Student: The binder, an antibody Fv, covers a surface made mostly of loops on a PNPLA domain-containing protein from Gammaproteobacteria.

The target is: MESNILEGVVIGASGGSIAGITVYLIQYLHQKARDFLEMRRINEWLKENSTGGKWRSTRAIASWTNLPEDRVQYLCSKDKEIKLSTGENEGLWGHRESVYLTDC

The starting binder is: VH: QVQLVQSGAEVKKPGASVKVSCKASGYTFDESPIHWVRQAPGQGLEWMGYIAPYYGRTKYAQNFQDRVTMTRDTSISTAYMELSRLRSDDTAVYYCARGGDDPHLPHFFAYWGQGTTVTVSS VL: DIVMSQSPSSLSASVGDRVTITCKSSQSLYDDDTDKNFLAWYQQKPGKSPKLLIYWASRRASGVPDRFSGSGSGTDFTLTISSLQPEDFATYYCQQVYSGITFGQGTKLEIK

Folding the sequences together gives this model.
Amino acid sequence: MESNILEGVVIGASGGSIAGITVYLIQYLHQKARDFLEMRRINEWLKENSTGGKWRSTRAIASWTNLPEDRVQYLCSKDKEIKLSTGENEGLWGHRESVYLTDC
Amino acid sequence: QVQLVQSGAEVKKPGASVKVSCKASGYTFDESPIHWVRQAPGQGLEWMGYIAPYYGRTKYAQNFQDRVTMTRDTSISTAYMELSRLRSDDTAVYYCARGGDDPHLPHFFAYWGQGTTVTVSS
Amino acid sequence: DIVMSQSPSSLSASVGDRVTITCKSSQSLYDDDTDKNFLAWYQQKPGKSPKLLIYWASRRASGVPDRFSGSGSGTDFTLTISSLQPEDFATYYCQQVYSGITFGQGTKLEIK
């Protein structure tokens, strides 16, 4: 009786663990794909819209890319081509090359 | 400590080309664009274009797009501006300039070369 | 293209005078996100390179005396010299950097 119950618990836990790992992997890959696409959308917008020292606010980025502000802040912090300003334009974002190029 | 030192005065005939150099020192040359600005006698300042960092990207003012070429040699920290098919109204002092040290000031020219006089006469 | 118009084209003044130079742009130079006007003022003495005086319309560059001040926003900007000194006789230029780079035609300040 007790050993059969233990075997049932071990088999059930193993089956649940495999299903849980599978769901986790699908969710993880979906999240990474979404992060990549949203990060690309932000990056491309900033490349064109942070030229000439026009650092952009999180709110402006969120508005133009249709993303929540906390999402924008997270994704900008992960992109190596996007800089967070310190000093004079504290808390604004810019594309690392665009901010010092003129748009003539 | 930042210095921009330009090549000497030049006299050219119409139809010729001129190449002005601007040697930079006191900073990391690749990290800041070099702009070129000219000034005809008795006239104001006219922006010509820039050569931007690392990969030598350029952008030219529309008036000069078809006659100007900006290049650089990173091994000697030198920028060049070449103006072809010279006309008498190209007679001017040509300056190189750089923005301030802060990336927030890239277009506000805190550093200027001494200027190069180019005279175009028959 | 943004056109920059300065006035006056020239003026004469005495040492100690208060001098005002204006600059108008054909488009607004104000950027909401940075909360800055993309305008600078330069001083140029004969035979010399320009010297940056004011950036972002009102911020003095390093080493610029406090008698120089900039004001204005949007399309209308002013450079003021509160007490003119002998070394201030020069030509003054405004510059926009909002879209492309354009200079005003200059204002020549001469000794009276």

What does that surface offer?

Tutor: Numbering sequentially along each chain, it spans target Gly52 to Ser57, a polar patch around Glu88, and the tail from Glu97 to Cys104. Every structure and binding verdict here comes from computation rather than experiment.

Student: Is leucine in place of heavy-chain His107, with isoleucine in place of light-chain Lys36, an upgrade over the start?

Tutor: Yes, a predicted upgrade, and it becomes the parent sequence. Leucine keeps histidine's contacts with target Gly52 and Thr102, though not Leu101. Isoleucine only grazes target Asn89, where lysine made a hydrogen bond. These contacts don't readily explain the gain.

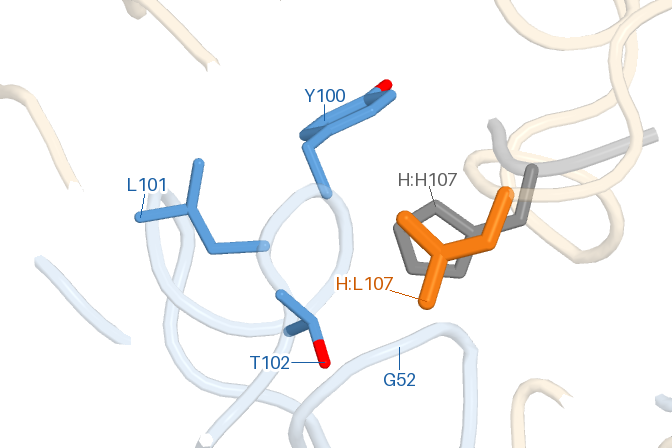
Leucine (orange) in place of heavy-chain His107 (gray), with target Gly52, Tyr100, Leu101 and Thr102 (blue). Here and below, any dashes link polar atoms that lie close in one sampled model; the description keeps to bonds found in a majority of the models.

Student: Is the variant with lysine back in place of light-chain Ile36 a stronger binder?

Tutor: Yes, predicted stronger, and it is carried forward. Lysine regains the hydrogen bond to target Asn89 and forms a salt bridge with Glu88. Only heavy-chain Leu107 now differs from the start, so that edit helps by itself.

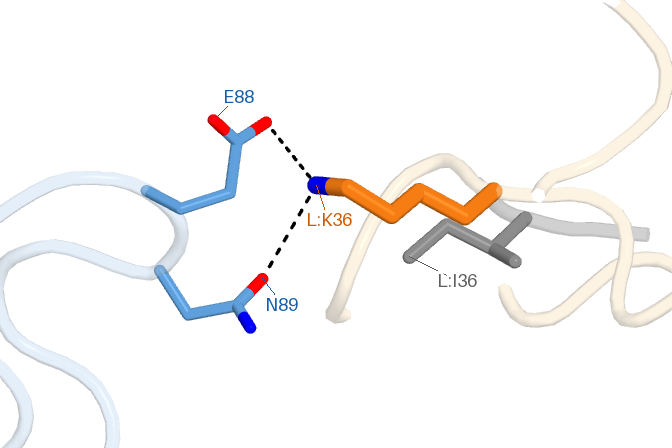
Lysine in place of light-chain Ile36, with target Glu88 and Asn89.

Student: Is binding better with histidine in place of heavy-chain Arg57 and aspartate in place of light-chain Phe38, or not?

Tutor: Not. It's predicted to be far worse. Arginine paired with target Glu97, and phenylalanine lay against target Gly53 and Lys54. The variant can't be placed reliably, so its contacts are unknown.

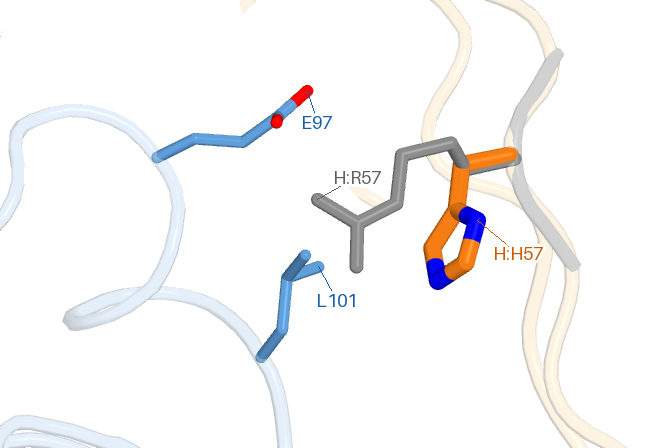
Histidine in place of heavy-chain Arg57, overlaid on the parent's pose, with target Glu97 and Leu101.

Student: Is it an upgrade to put asparagine in place of heavy-chain Leu107, lysine in place of light-chain Arg59 and asparagine in place of light-chain Ser99?

Tutor: No, a large predicted downgrade. Heavy-chain Asn107 only brushes target Gly52 and Thr102, where leucine sat snugly. Light-chain Lys59 keeps the bridge to target Glu88, and light-chain position 99 stays peripheral. Lost nonpolar packing is a plausible cause, though not isolated.

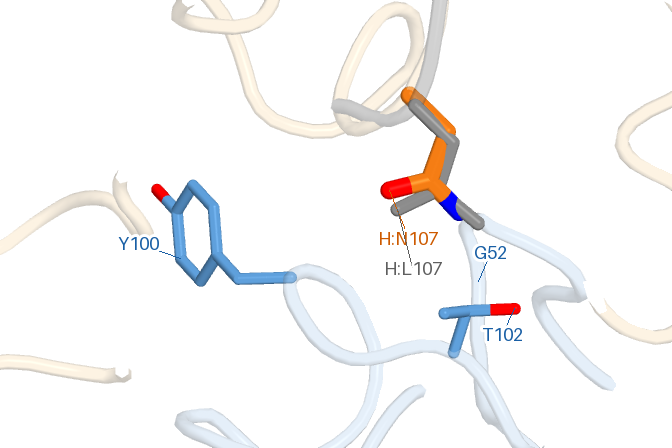
Asparagine in place of heavy-chain Leu107, with target Gly52, Tyr100 and Thr102.

Student: Do tyrosine in place of heavy-chain His104, serine in place of light-chain Thr34 and tryptophan in place of light-chain Tyr98 make a stronger binder?

Tutor: No, a much weaker one, as modelled. Histidine hydrogen-bonded to target Trp55, Ser85 and Asn89, while tyrosine hardly reaches Glu88. Serine loosens threonine's packing against target Lys54 and Trp55, and the new tryptophan preserves the contacts with Lys54. Either loss could contribute.

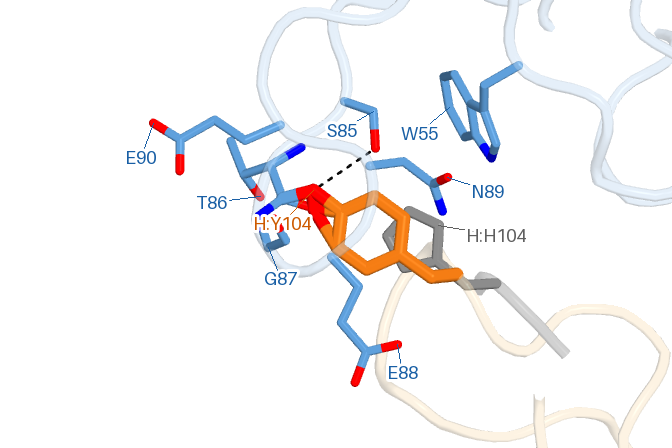
Tyrosine in place of heavy-chain His104, with target Trp55, Ser85, Glu88 and Asn89.

Student: Is binding better after heavy-chain edits putting lysine in place of Arg57, leucine in place of Lys59 and alanine in place of Pro106?

Tutor: Better, yes, by prediction, and all three join the parent sequence. Position 57 trades its salt bridge with target Glu97 for packing against Leu101. Leucine gives up a hydrogen bond to the backbone of target Asp103 but lies along Thr102 to Cys104. Alanine, like proline, touches target Tyr100. The tail may prefer nonpolar contact, though no single edit earns the credit.

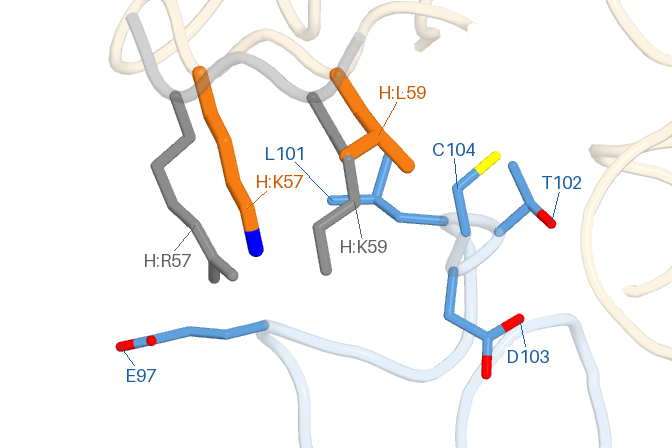
Leucine in place of heavy-chain Lys59 and lysine in place of heavy-chain Arg57, with target Glu97 and Leu101 to Cys104.

Student: Is lysine in place of heavy-chain Leu59, with glutamine in place of light-chain Thr34, an upgrade over the parent sequence?

Tutor: No, a steep computed downgrade. Of leucine's contacts, lysine retains only target Cys104. Glutamine adds hydrogen bonds to target Gly53 and Asn89, but heavy-chain His104 loses its bond to target Ser85. Extra hydrogen bonds may not repay disturbed neighbours.

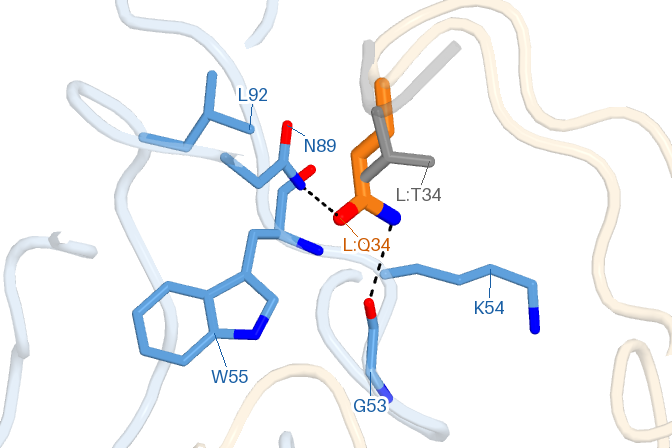
Glutamine in place of light-chain Thr34, with target Gly53 to Trp55, Asn89 and Leu92.

Student: Is the variant with methionine in place of heavy-chain Ala52 and tryptophan in place of heavy-chain His104 stronger?

Tutor: No, it's predicted weaker. Methionine touches target Leu101 as alanine did. Tryptophan rests against target Asn89 without histidine's hydrogen bonds to Ser85 and the Glu88 backbone, probably the costlier change.

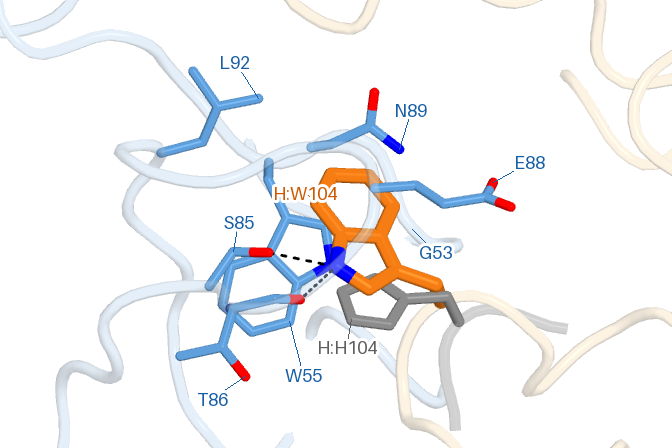
Tryptophan in place of heavy-chain His104, with target Trp55, Ser85, Glu88 and Asn89.

Student: Is binding better with arginine in place of heavy-chain Lys57, lysine in place of heavy-chain Leu59 and glutamine in place of light-chain Thr34, or not?

Tutor: Not. It's expected to be far worse. Arginine recovers the bridge to target Glu97, but lysine again covers less of the tail. Glutamine bonds to the backbone of target Trp55, while heavy-chain His104 again loses its bond to target Ser85. The restored bridge evidently can't compensate.

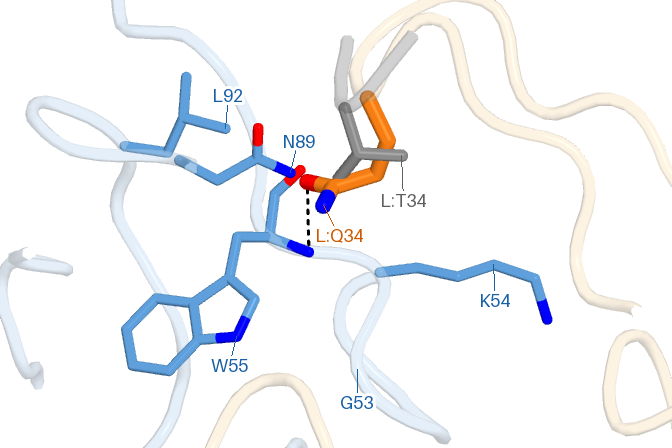
Glutamine in place of light-chain Thr34, with target Gly53 to Trp55, Asn89 and Leu92.

Student: Is leucine in place of heavy-chain Ala52 an upgrade?

Tutor: No, a predicted sideways move, so alanine stays. Alanine sits against target Leu101, whereas leucine merely skims it and Glu97. Heavy-chain Lys57 gains a bridge to target Glu97, with no net benefit.

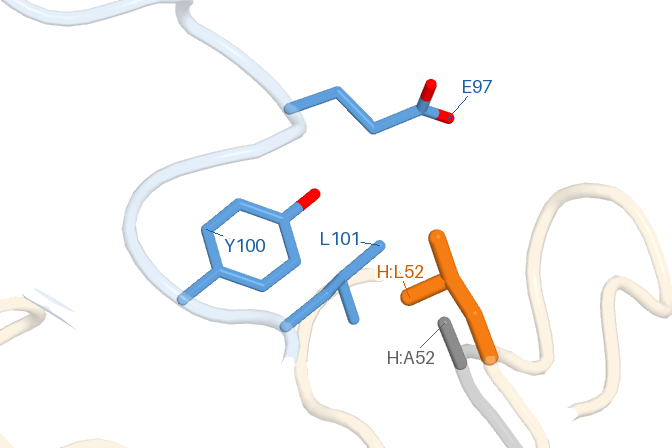
Leucine in place of heavy-chain Ala52, with target Glu97, Tyr100 and Leu101.

Student: Do asparagine in place of heavy-chain His104 and methionine in place of light-chain Asp33 give a stronger binder?

Tutor: No, a far weaker one in the predictions. Asparagine still hydrogen-bonds to target Ser85, and also to Trp55 and Asn89. Methionine touches target Arg56 and Ala60 but lacks aspartate's salt bridge to Arg56 and hydrogen bonds to Ser57, making it the likelier culprit.

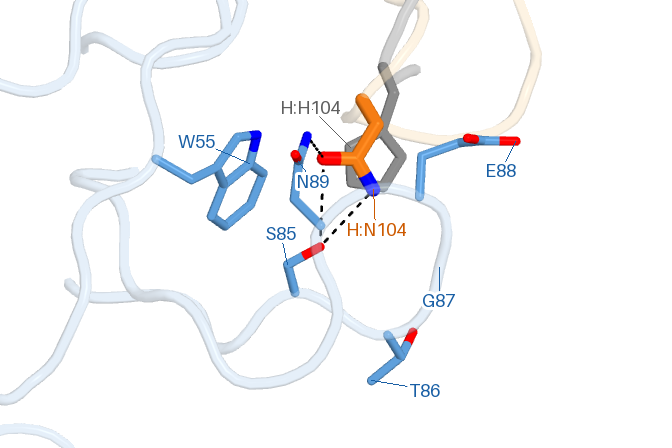
Asparagine in place of heavy-chain His104, with target Trp55, Ser85 and Asn89.

Student: Is binding better with leucine in place of both heavy-chain Pro33 and heavy-chain His104, or not?

Tutor: Not. It's modelled as much worse. Position 33 touches target Leu101 either way. At 104, leucine keeps only target Trp55, and its side chain can't hydrogen-bond, which probably suits this polar patch poorly.

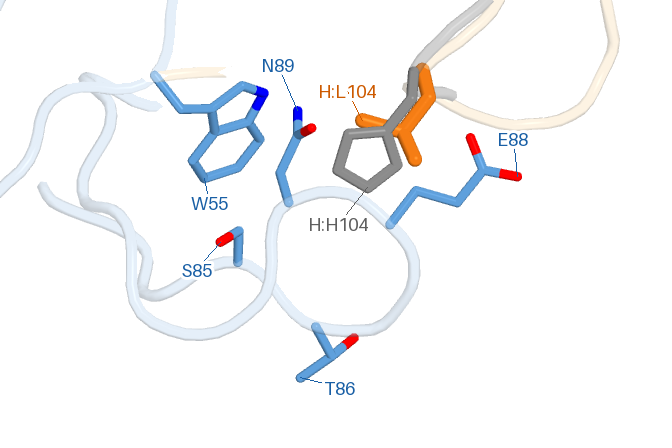
Leucine in place of heavy-chain His104, with target Trp55, Ser85, Glu88 and Asn89.

Student: Is asparagine in place of light-chain Asp33 an upgrade?

Tutor: No, a large predicted downgrade. Asparagine still touches target Arg56, but the salt bridge and the hydrogen bonds to Ser57 disappear. The side chains are similar in size, so the negative charge appears to be what matters.

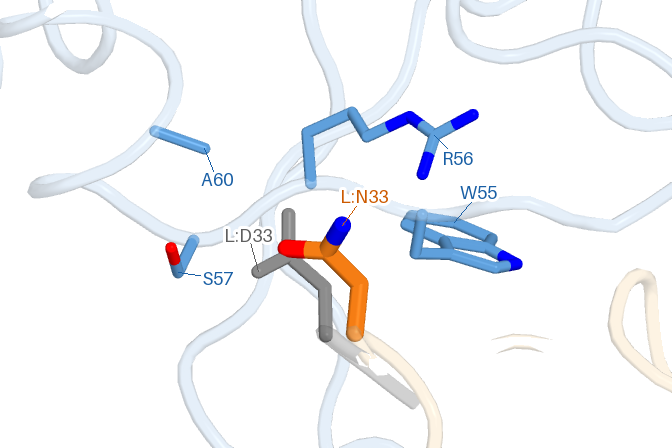
Asparagine in place of light-chain Asp33, with target Trp55, Arg56, Ser57 and Ala60.

Student: Is the variant with just tyrosine in place of heavy-chain His104 stronger?

Tutor: No, its computed binding is weaker. Tyrosine leans on target Glu88 without histidine's hydrogen bonds, and light-chain Lys36 loses hold of target Glu88 and Asn89. The larger ring seems to disrupt a network shared by both chains.

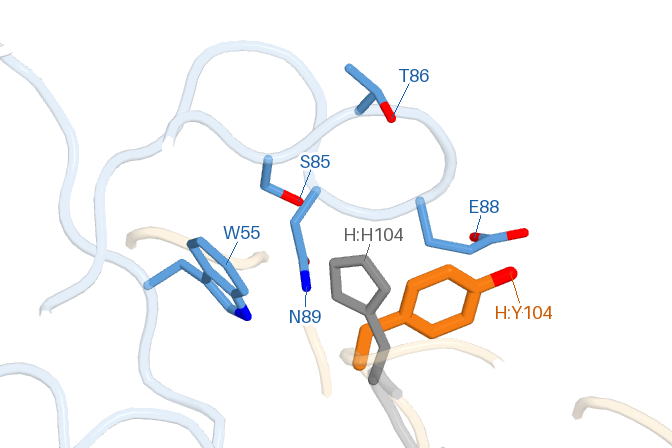
Tyrosine in place of heavy-chain His104, with target Trp55, Ser85, Glu88 and Asn89.

Student: Is binding better with serine in place of light-chain Asp31 and glycine in place of light-chain Arg59, or not?

Tutor: Not. It's predicted to be far worse. Aspartate formed a salt bridge with target Arg56, and arginine one with target Glu88. Neither replacement makes lasting contact, and their effects can't be separated.

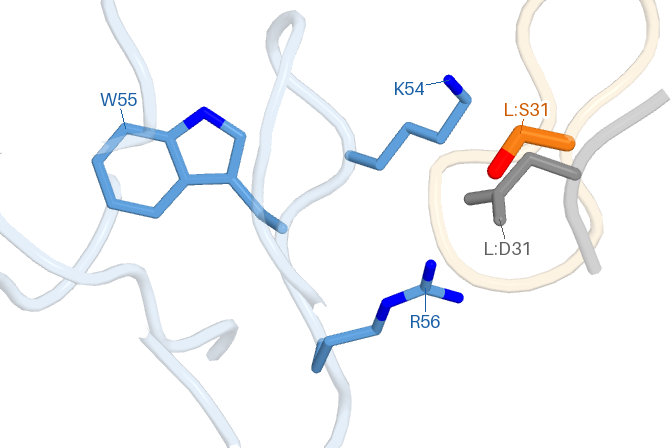
Serine in place of light-chain Asp31, with target Lys54, Trp55 and Arg56.

Student: Is tyrosine in place of light-chain Asp31, with glutamine in place of light-chain Thr34, an upgrade?

Tutor: No, a large modelled downgrade. Tyrosine turns the salt bridge with target Arg56 into a hydrogen bond, and glutamine loses threonine's packing against target Lys54 and Asn89. Both bond to the backbone of target Trp55, apparently a poor exchange.

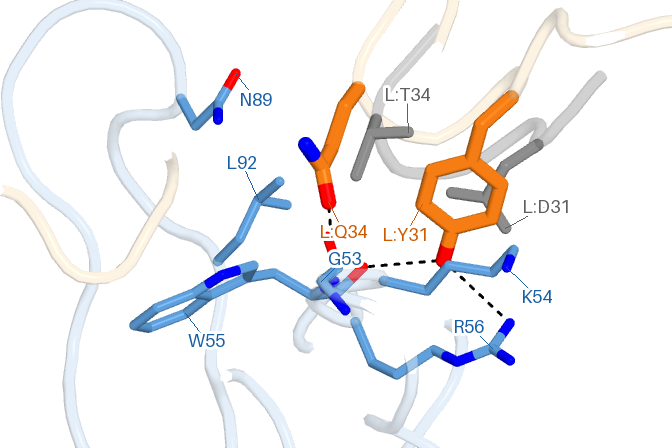
Glutamine in place of light-chain Thr34 and tyrosine in place of light-chain Asp31, with target Gly53 to Arg56, Asn89 and Leu92.

Student: Which design is best overall?

Tutor: The one with heavy-chain Lys57, Leu59, Ala106 and Leu107 and the starting light chain. It is predicted to bind far better than the start, with a confidently modelled interface: VH: QVQLVQSGAEVKKPGASVKVSCKASGYTFDESPIHWVRQAPGQGLEWMGYIAPYYGKTLYAQNFQDRVTMTRDTSISTAYMELSRLRSDDTAVYYCARGGDDPHLALFFAYWGQGTTVTVSS VL: DIVMSQSPSSLSASVGDRVTITCKSSQSLYDDDTDKNFLAWYQQKPGKSPKLLIYWASRRASGVPDRFSGSGSGTDFTLTISSLQPEDFATYYCQQVYSGITFGQGTKLEIK

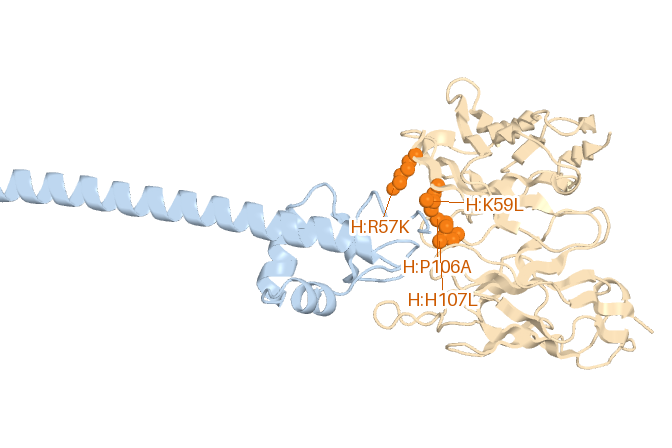
The final complex, with the target pale blue, the binder pale orange and side chains that differ from the start as orange spheres.

Student: What does this target want from a binder?

Tutor: The predictions favor complementary charges from the light chain: Asp33 facing target Arg56 and Ser57, and Lys36 facing target Glu88. Light-chain Asp31 and Arg59 probably reinforce them. In the heavy chain, they favor hydrogen-bonding His104 beside target Ser85, nonpolar Leu107 against target Gly52 and Thr102, and probably Leu59 along the tail.

They argue against neutralizing those charges or putting larger rings at heavy-chain 104, and extra bulk at heavy-chain 52 offers nothing. Glutamine in place of light-chain Thr34 and aspartate in place of light-chain Phe38 also look best avoided, though both appear only alongside other edits.